# Fitting a nanobody to the helix and sheet of dihydrofolate reductase

A binder at this site on dihydrofolate reductase from Micrococcaceae had to reconcile two kinds of chemistry. Exposed strands offered aliphatic and aromatic side chains for burial, while the neighbouring helix and loops carried charges of both signs, which are costly to strip of water without supplying a partner.

Target sequence: MSPTHRSGTEQRMVGAIWAQTTDGVIGDAGTMPWQVPEDLAHFKRITEGHPVIMGRRTWESFPEKFRPLPGRTNIVLTSDAPAHDRLRAAGAQPASSLEQALELAERAAGSEEIWIIGGGKVYAETLHLIDTAIITVLDLNLDGDTRAPELGAQFTCSLSDPAEGWHTSKTNTGYRFESWQRTKDLTK

Starting nanobody sequence: QGQLVESGGGLVQPGGSLRLSCADAGSTYIFDIRAWYRQAPGKERELVARIIHPNLIRYADFVKGRFTISRDNAKSTLYLQMNSLKPEDTAMYYCARREYDPDYDIIYWGQGTRVTVSA

Predicted structure:
Amino acid sequence: MSPTHRSGTEQRMVGAIWAQTTDGVIGDAGTMPWQVPEDLAHFKRITEGHPVIMGRRTWESFPEKFRPLPGRTNIVLTSDAPAHDRLRAAGAQPASSLEQALELAERAAGSEEIWIIGGGKVYAETLHLIDTAIITVLDLNLDGDTRAPELGAQFTCSLSDPAEGWHTSKTNTGYRFESWQRTKDLTK
Amino acid sequence: QGQLVESGGGLVQPGGSLRLSCADAGSTYIFDIRAWYRQAPGKERELVARIIHPNLIRYADFVKGRFTISRDNAKSTLYLQMNSLKPEDTAMYYCARREYDPDYDIIYWGQGTRVTVSA
Repeated sequence: MSPTHRSGTEQRMVGAIWAQTTDGVIGDAGTMPWQVPEDLAHFKRITEGHPVIMGRRTWESFPEKFRPLPGRTNIVLTSDAPAHDRLRAAGAQPASSLEQALELAERAAGSEEIWIIGGGKVYAETLHLIDTAIITVLDLNLDGDTRAPELGAQFTCSLSDPAEGWHTSKTNTGYRFESWQRTKDLTK
Repeated sequence: QGQLVESGGGLVQPGGSLRLSCADAGSTYIFDIRAWYRQAPGKERELVARIIHPNLIRYADFVKGRFTISRDNAKSTLYLQMNSLKPEDTAMYYCARREYDPDYDIIYWGQGTRVTVSA
């Protein structure tokens, strides 16, 4: 039984998805000064149909009319017990711990992929679980209060779109999509 | 906007195998979602499998273990390897690409290739 994949079923992937500037400033939805509609479409298409795990501030950064994110089980981490009833009433599933959030995600529709969608503390706390990071890199250089976690040597960029250079957004911001994979430890 | 061109369909006995191919010369995005759908007579078109990346693959529940989706970016070709075919798999099979465009939610479709599984 040990060491094993995550519980009970076929291969299950835990991913993280975020957008960052070239120097690593990440957005908290609703709090970043950029608008890249192509990234919003990308985010929707990657996560649609799968459970998403987020912190309470990320949940609150979405406009109320777009909460819960459609077509996805929305799991919100908070230890604030009074907030749990409000979150359920709003269509979210509250979780008091990462362990509980993962259990909820594993039971949700589309659980073959589980997506961590922010914010910075949640990315940092879940990095050890992540098989895949899908990162949008924005050709911007901004001061910000939250930075992406460092992936470290155990991740490699397996795909970049475009392969070189940048797409240009309708809002004139350069962007590219990257897929980072946890490497197998064949040399250690 | 290139065209999606499917091939590889045909008549096969239960338990047999087929490999579908889809040439897609028009794609400019590597992260576009590529998918196979099918439509049986009298039914709505349904997802069979989709791939964004070799580690981001989704199969419909009815497929698990029997079909494998893959893509070859150098050849701009999407594949569906179908094993252990059942009569219930009889359908027209369509290749699809879902374009990343904030103003349009467009799915490009091929014309389809017929798969018939009969004793």

All structures and binding outcomes described here were computed, and none was measured experimentally. Residues are numbered sequentially along each chain, without an antibody numbering scheme, and every mutation was in the binder.

In the starting model, the binder's first loop, CDR1, laid Ile30 and Phe31 against the target's strands. CDR2 placed Leu56 on target Trp115 and Ile134, and paired Arg50 and Arg58 with target Glu113 and Glu112, respectively. CDR3 met the helix and target Lys170.

## CDR3, CDR1 and the charged helix

The mutation D101T was predicted to improve binding greatly. Binder Asp101 had formed a salt bridge with target Lys170, whereas threonine only grazed target Ala41. Nearby, binder Tyr100 exchanged packing on target His42 for Lys44, binder Glu99 lost a backbone hydrogen bond to target Arg45, and binder Arg98 no longer sat close to that arginine's like charge. The loop may have settled more comfortably along the helix, outweighing the lost ion pair. D101T was carried forward.

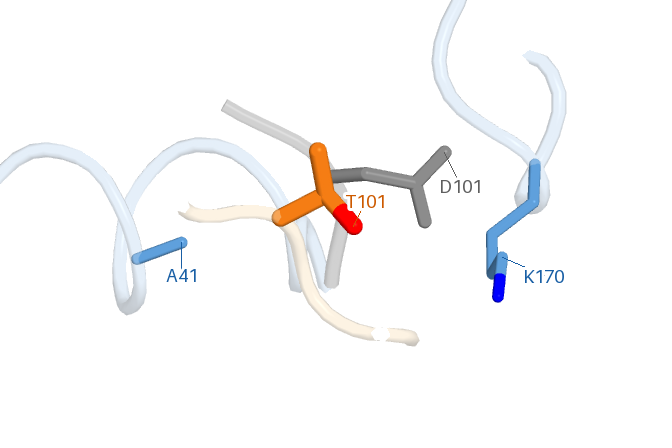
D101T, with the old side chain in gray, the new one in orange, and target Ala41 and Lys170 in blue. Throughout, dashed lines are the polar contacts of just the one model drawn; the description keeps to bonds found in a majority of the models.

F31H+R98K gave a much poorer predicted binder and was discarded. Binder Phe31 had packed among target His42, Ile134, Leu159, Asp161, Phe177 and Ser179, and binder Arg98 had paired with target Glu48. The mutant could not be placed reliably on the target. Polar histidine may have suited the Phe31 site badly, or lysine may have lacked arginine's reach, but the two effects could not be separated.

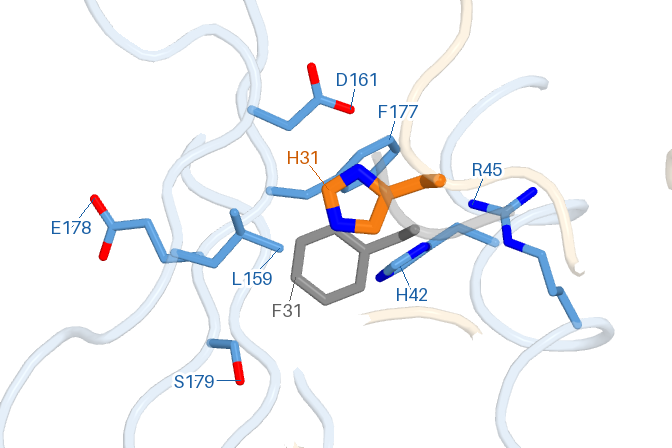
F31H among target His42, Arg45, Leu159, Asp161, Phe177 and Ser179.

For D105K, the predicted effect was strongly negative, and aspartate stayed. Binder Asp105 had no persistent target contact in the best design so far, and the mutant's placement was uncertain, so contacts did not explain the result. Since Asp105 had paired with target Arg45 in the starting model, a positive charge here may have been repelled by the basic part of the helix.

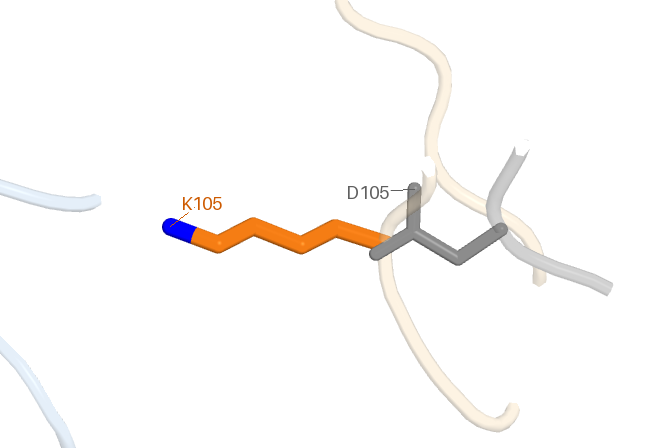
D105K, with no target residue near enough to be drawn.

## The strands and the adjoining helix

The mutant Y29F+H53T was superior by the score. Binder Phe29 kept the tyrosine's packing on target Arg45, Asp161 and Phe177, but lost the contact with His167 and the hydrogen bond to Tyr175. Binder Thr53 stayed on target Leu159 while giving up the histidine's packing and hydrogen bond at Ser179. Binder Phe31 also lost contacts, including its backbone hydrogen bond to target Asp161. These losses did not explain the gain, although the replaced polar groups may have been costly to bury. Both mutations joined D101T in the best design so far.

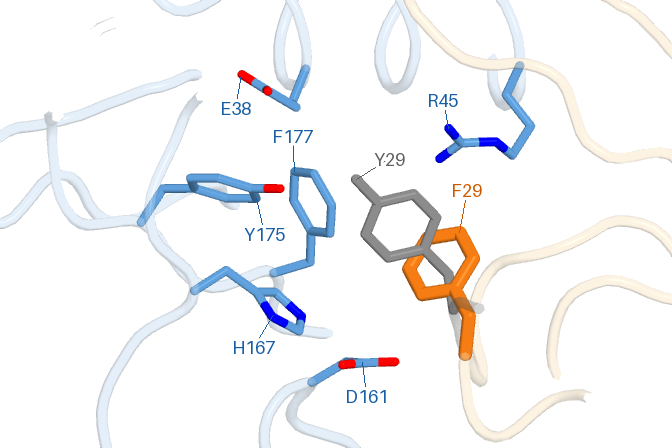
Y29F beside target Arg45, Asp161, His167, Tyr175 and Phe177.

T28R+P54I left predicted binding about the same and was not retained. Binder position 28 remained at the fringe of target Asp161, with arginine also brushing His167. Binder position 54 traded a faint contact with target Leu159 for one with Gln181. Both positions seemed too peripheral for these substitutions to matter much.

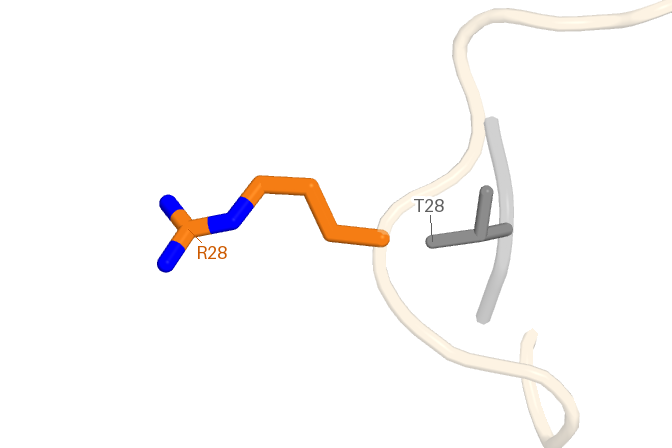
T28R, with no target residue within drawing distance.

R98Y was expected to reduce affinity, so arginine was kept. The salt bridge from binder Arg98 to target Glu48 disappeared, and the tyrosine found no lasting partner. Binder Tyr100 left target Ala41, packed on Arg45 and hydrogen-bonded to Glu48, but this neutral donor apparently did not make up for the charged one.

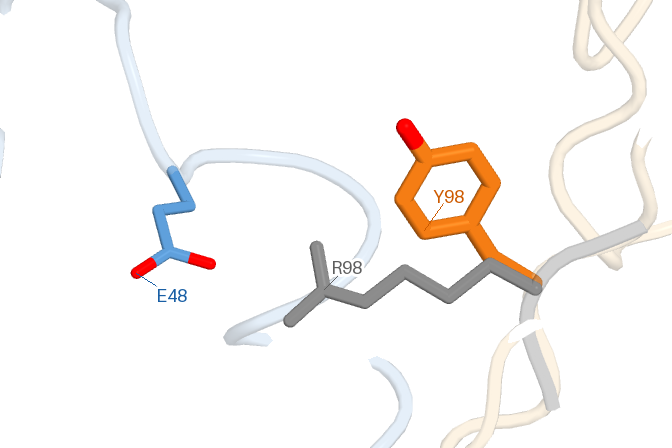
R98Y next to target Glu48.

The predicted effect of I30V+D103E was neutral, and neither mutation was adopted. Binder Val30 packed on target Leu159 and Asp161 as isoleucine had, though without the backbone hydrogen bond to Asp161. Binder Glu103 preserved the salt bridge to target Lys170, whose flexible side chain could probably accommodate either length of acid.

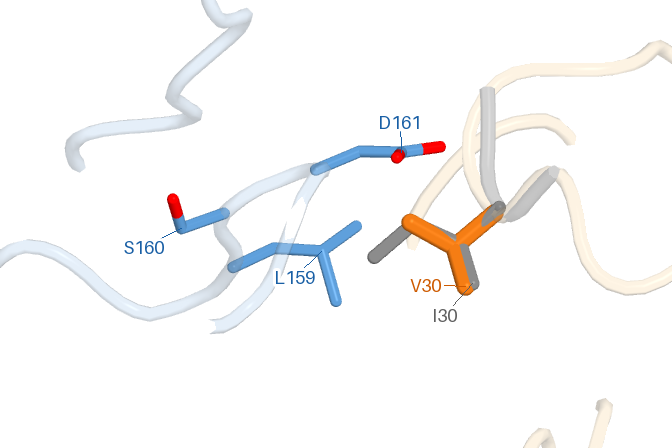
I30V against target Leu159, Ser160 and Asp161.

## The nonpolar patches around target Trp115 and Phe177

I30G+L56I was about level by the score, leaving the best design so far unchanged. Binder Ile56 reproduced leucine's packing on target Trp115 and Ile134. Binder Gly30 only skimmed target Leu159 and Asp161, and its neighbour Phe29 lost its packing. Meanwhile, binder Phe31 gained contacts with target Ile134 and Leu159 and a backbone hydrogen bond to Arg45, suggesting that CDR1 could compensate by rearranging.

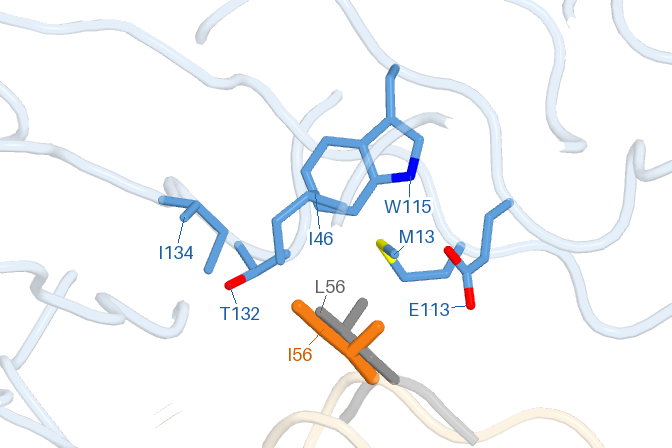
L56I near target Met13, Trp115, Thr132 and Ile134.

L56F was predicted to impair binding severely and was dropped. Phenylalanine retained leucine's contacts with target Trp115 and Ile134 and added Met13, Glu113 and Thr132, so wider contact did not mean a better fit. Given that isoleucine had been tolerated, the site probably preferred an aliphatic group of moderate size. A rigid ring may have crowded it or shielded target Glu113 from water.

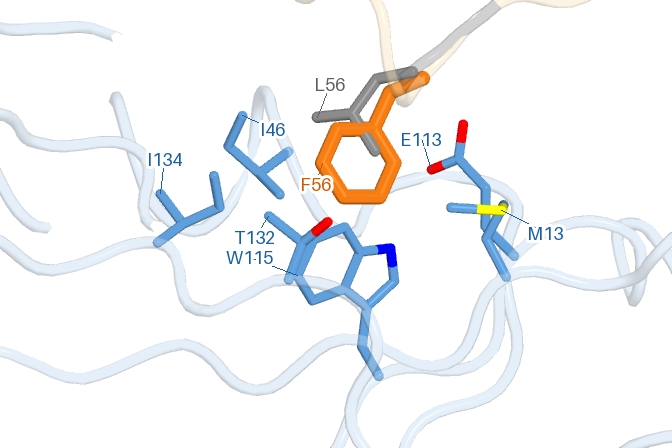
L56F among target Met13, Glu113, Trp115, Thr132 and Ile134.

With F31S, the nanobody became a poorer predicted binder, and phenylalanine remained. The ring had packed on target His42, Asp161, Phe177, Glu178 and Ser179. Serine engaged only target Asp161, through packing and both backbone and side-chain hydrogen bonds. Those bonds, even with new packing by other binder residues, seemed unable to replace the broad surface that the ring had covered.

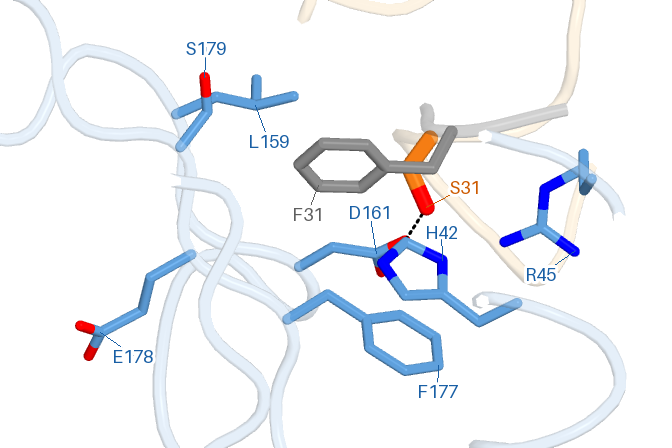
F31S with target His42, Asp161, Phe177, Glu178 and Ser179.

## CDR2 and the flanking loops

N55T+Y100E had a negative predicted effect and was set aside. Binder Thr55 still packed on target Gln181 but lacked asparagine's hydrogen bond. Binder Glu100 formed a salt bridge with target Lys44, replacing tyrosine's packing on Ala41 and Lys44 and its backbone hydrogen bond to Arg45. An exposed ion pair may have been a poor exchange for a ring lying along the helix, although neither mutation was tested alone.

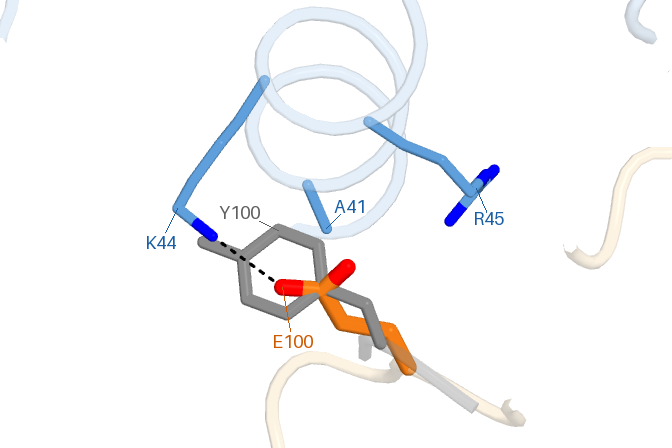
Y100E alongside target Ala41, Lys44 and Arg45.

The mutant F29R+L56W was far inferior by the score and went no further. Binder Phe29 had rested on target Arg45, Asp161 and Phe177, and binder Leu56 on target Trp115 and Ile134. No dependable arrangement emerged for the mutant complex. Excess bulk at position 56 would agree with L56F, but placing an arginine near target Arg45 could also have contributed.

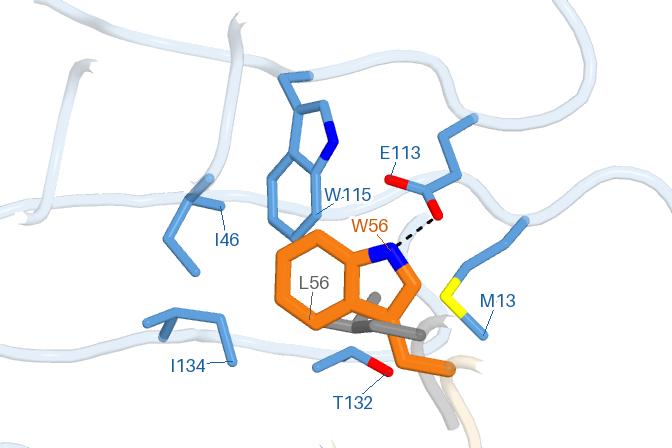
L56W near target Met13, Ile46, Trp115 and Ile134.

N55A+R58K was expected to enhance affinity. Binder Ala55 gave up asparagine's hydrogen bond and packing at target Gln181, making only light contact with Met13, Thr132 and Gln181. Binder Lys58 kept arginine's packing and salt bridge at target Glu112, and binder Arg50 gained a hydrogen bond to target His50. Smaller side chains may have let CDR2 sit better, though the gain could not be assigned to either. Both mutations entered the best design so far.

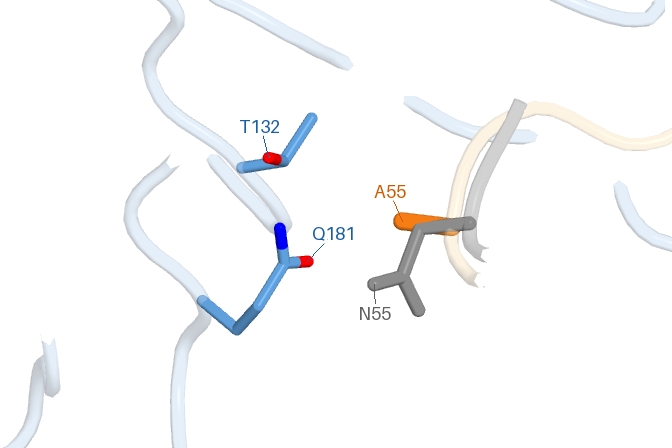
N55A beside target Thr132 and Gln181.

## Around target Arg45 and the acidic loops

D32N+R98Y was predicted to impair binding sharply and was not kept. Binder position 32 lay at the edge of target Arg45 with either side chain. Binder Tyr98 again failed to replace the salt bridge to target Glu48, and binder Tyr100 lost its packing on target Lys44 and its backbone hydrogen bond to Arg45. The penalty was larger than for R98Y alone, which could reflect D32N or the altered CDR2 background.

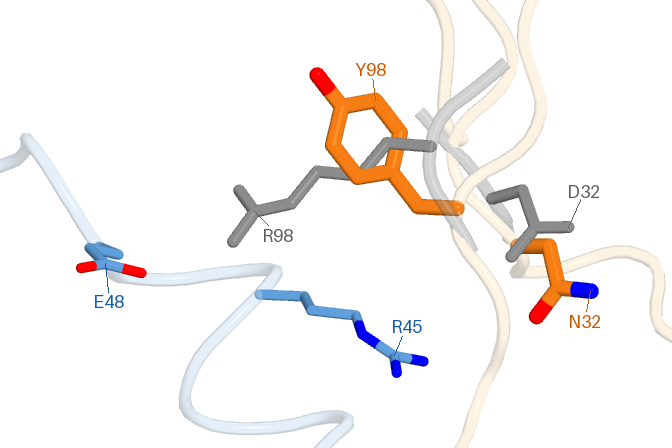
R98Y and D32N with target Arg45 and Glu48.

F29N+R50I produced a far poorer predicted binder and was rejected. Binder Asn29 only brushed target Arg45 and Asp161 and lost Phe177, while binder Ile30 lost its backbone hydrogen bond to target Asp161. Binder Ile50 could supply neither arginine's hydrogen bond to target His50 nor its salt bridge to Glu113. Either mutation, or both, could have caused the decline.

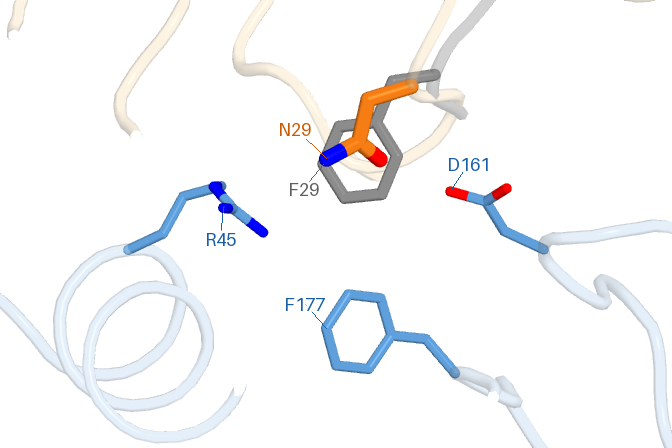
F29N facing target Arg45, Asp161 and Phe177.

## The whole interface

The best design overall carried Y29F+H53T+N55A+R58K+D101T. It was a far better predicted binder than the starting nanobody, and its interface was modelled with confidence.

Final nanobody sequence: QGQLVESGGGLVQPGGSLRLSCADAGSTFIFDIRAWYRQAPGKERELVARIITPALIKYADFVKGRFTISRDNAKSTLYLQMNSLKPEDTAMYYCARREYTPDYDIIYWGQGTRVTVSA

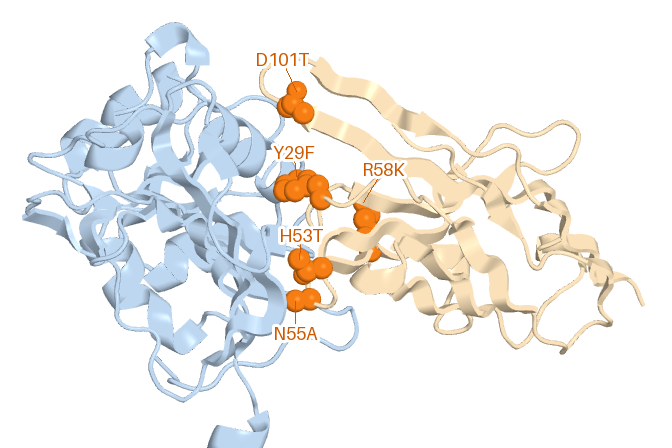
The final complex, with the target in pale blue, the binder in pale orange and the mutated side chains as orange spheres.

On the strands, the predictions favored an aromatic ring at binder position 31, spanning target His42 and Phe177, and a medium aliphatic side chain at position 56, against target Trp115. Single mutations supported both preferences. Paired mutations were consistent with phenylalanine at binder position 29 and small residues at 53 and 55, while positions 28, 30 and 54 appeared tolerant.

Along the helix and loops, the predictions favored binder Arg98 opposite target Glu48, and neutral threonine over aspartate at binder position 101. With less direct support, they favored binder Arg50 opposite target Glu113, a basic residue at 58 opposite target Glu112, either acid at 103 opposite target Lys170, and binder Tyr100 on the helix. The changes to avoid, by these predictions, were aromatic bulk at binder position 56, loss of the ring at 31, tyrosine in place of the charge at 98, and charge reversal at 105.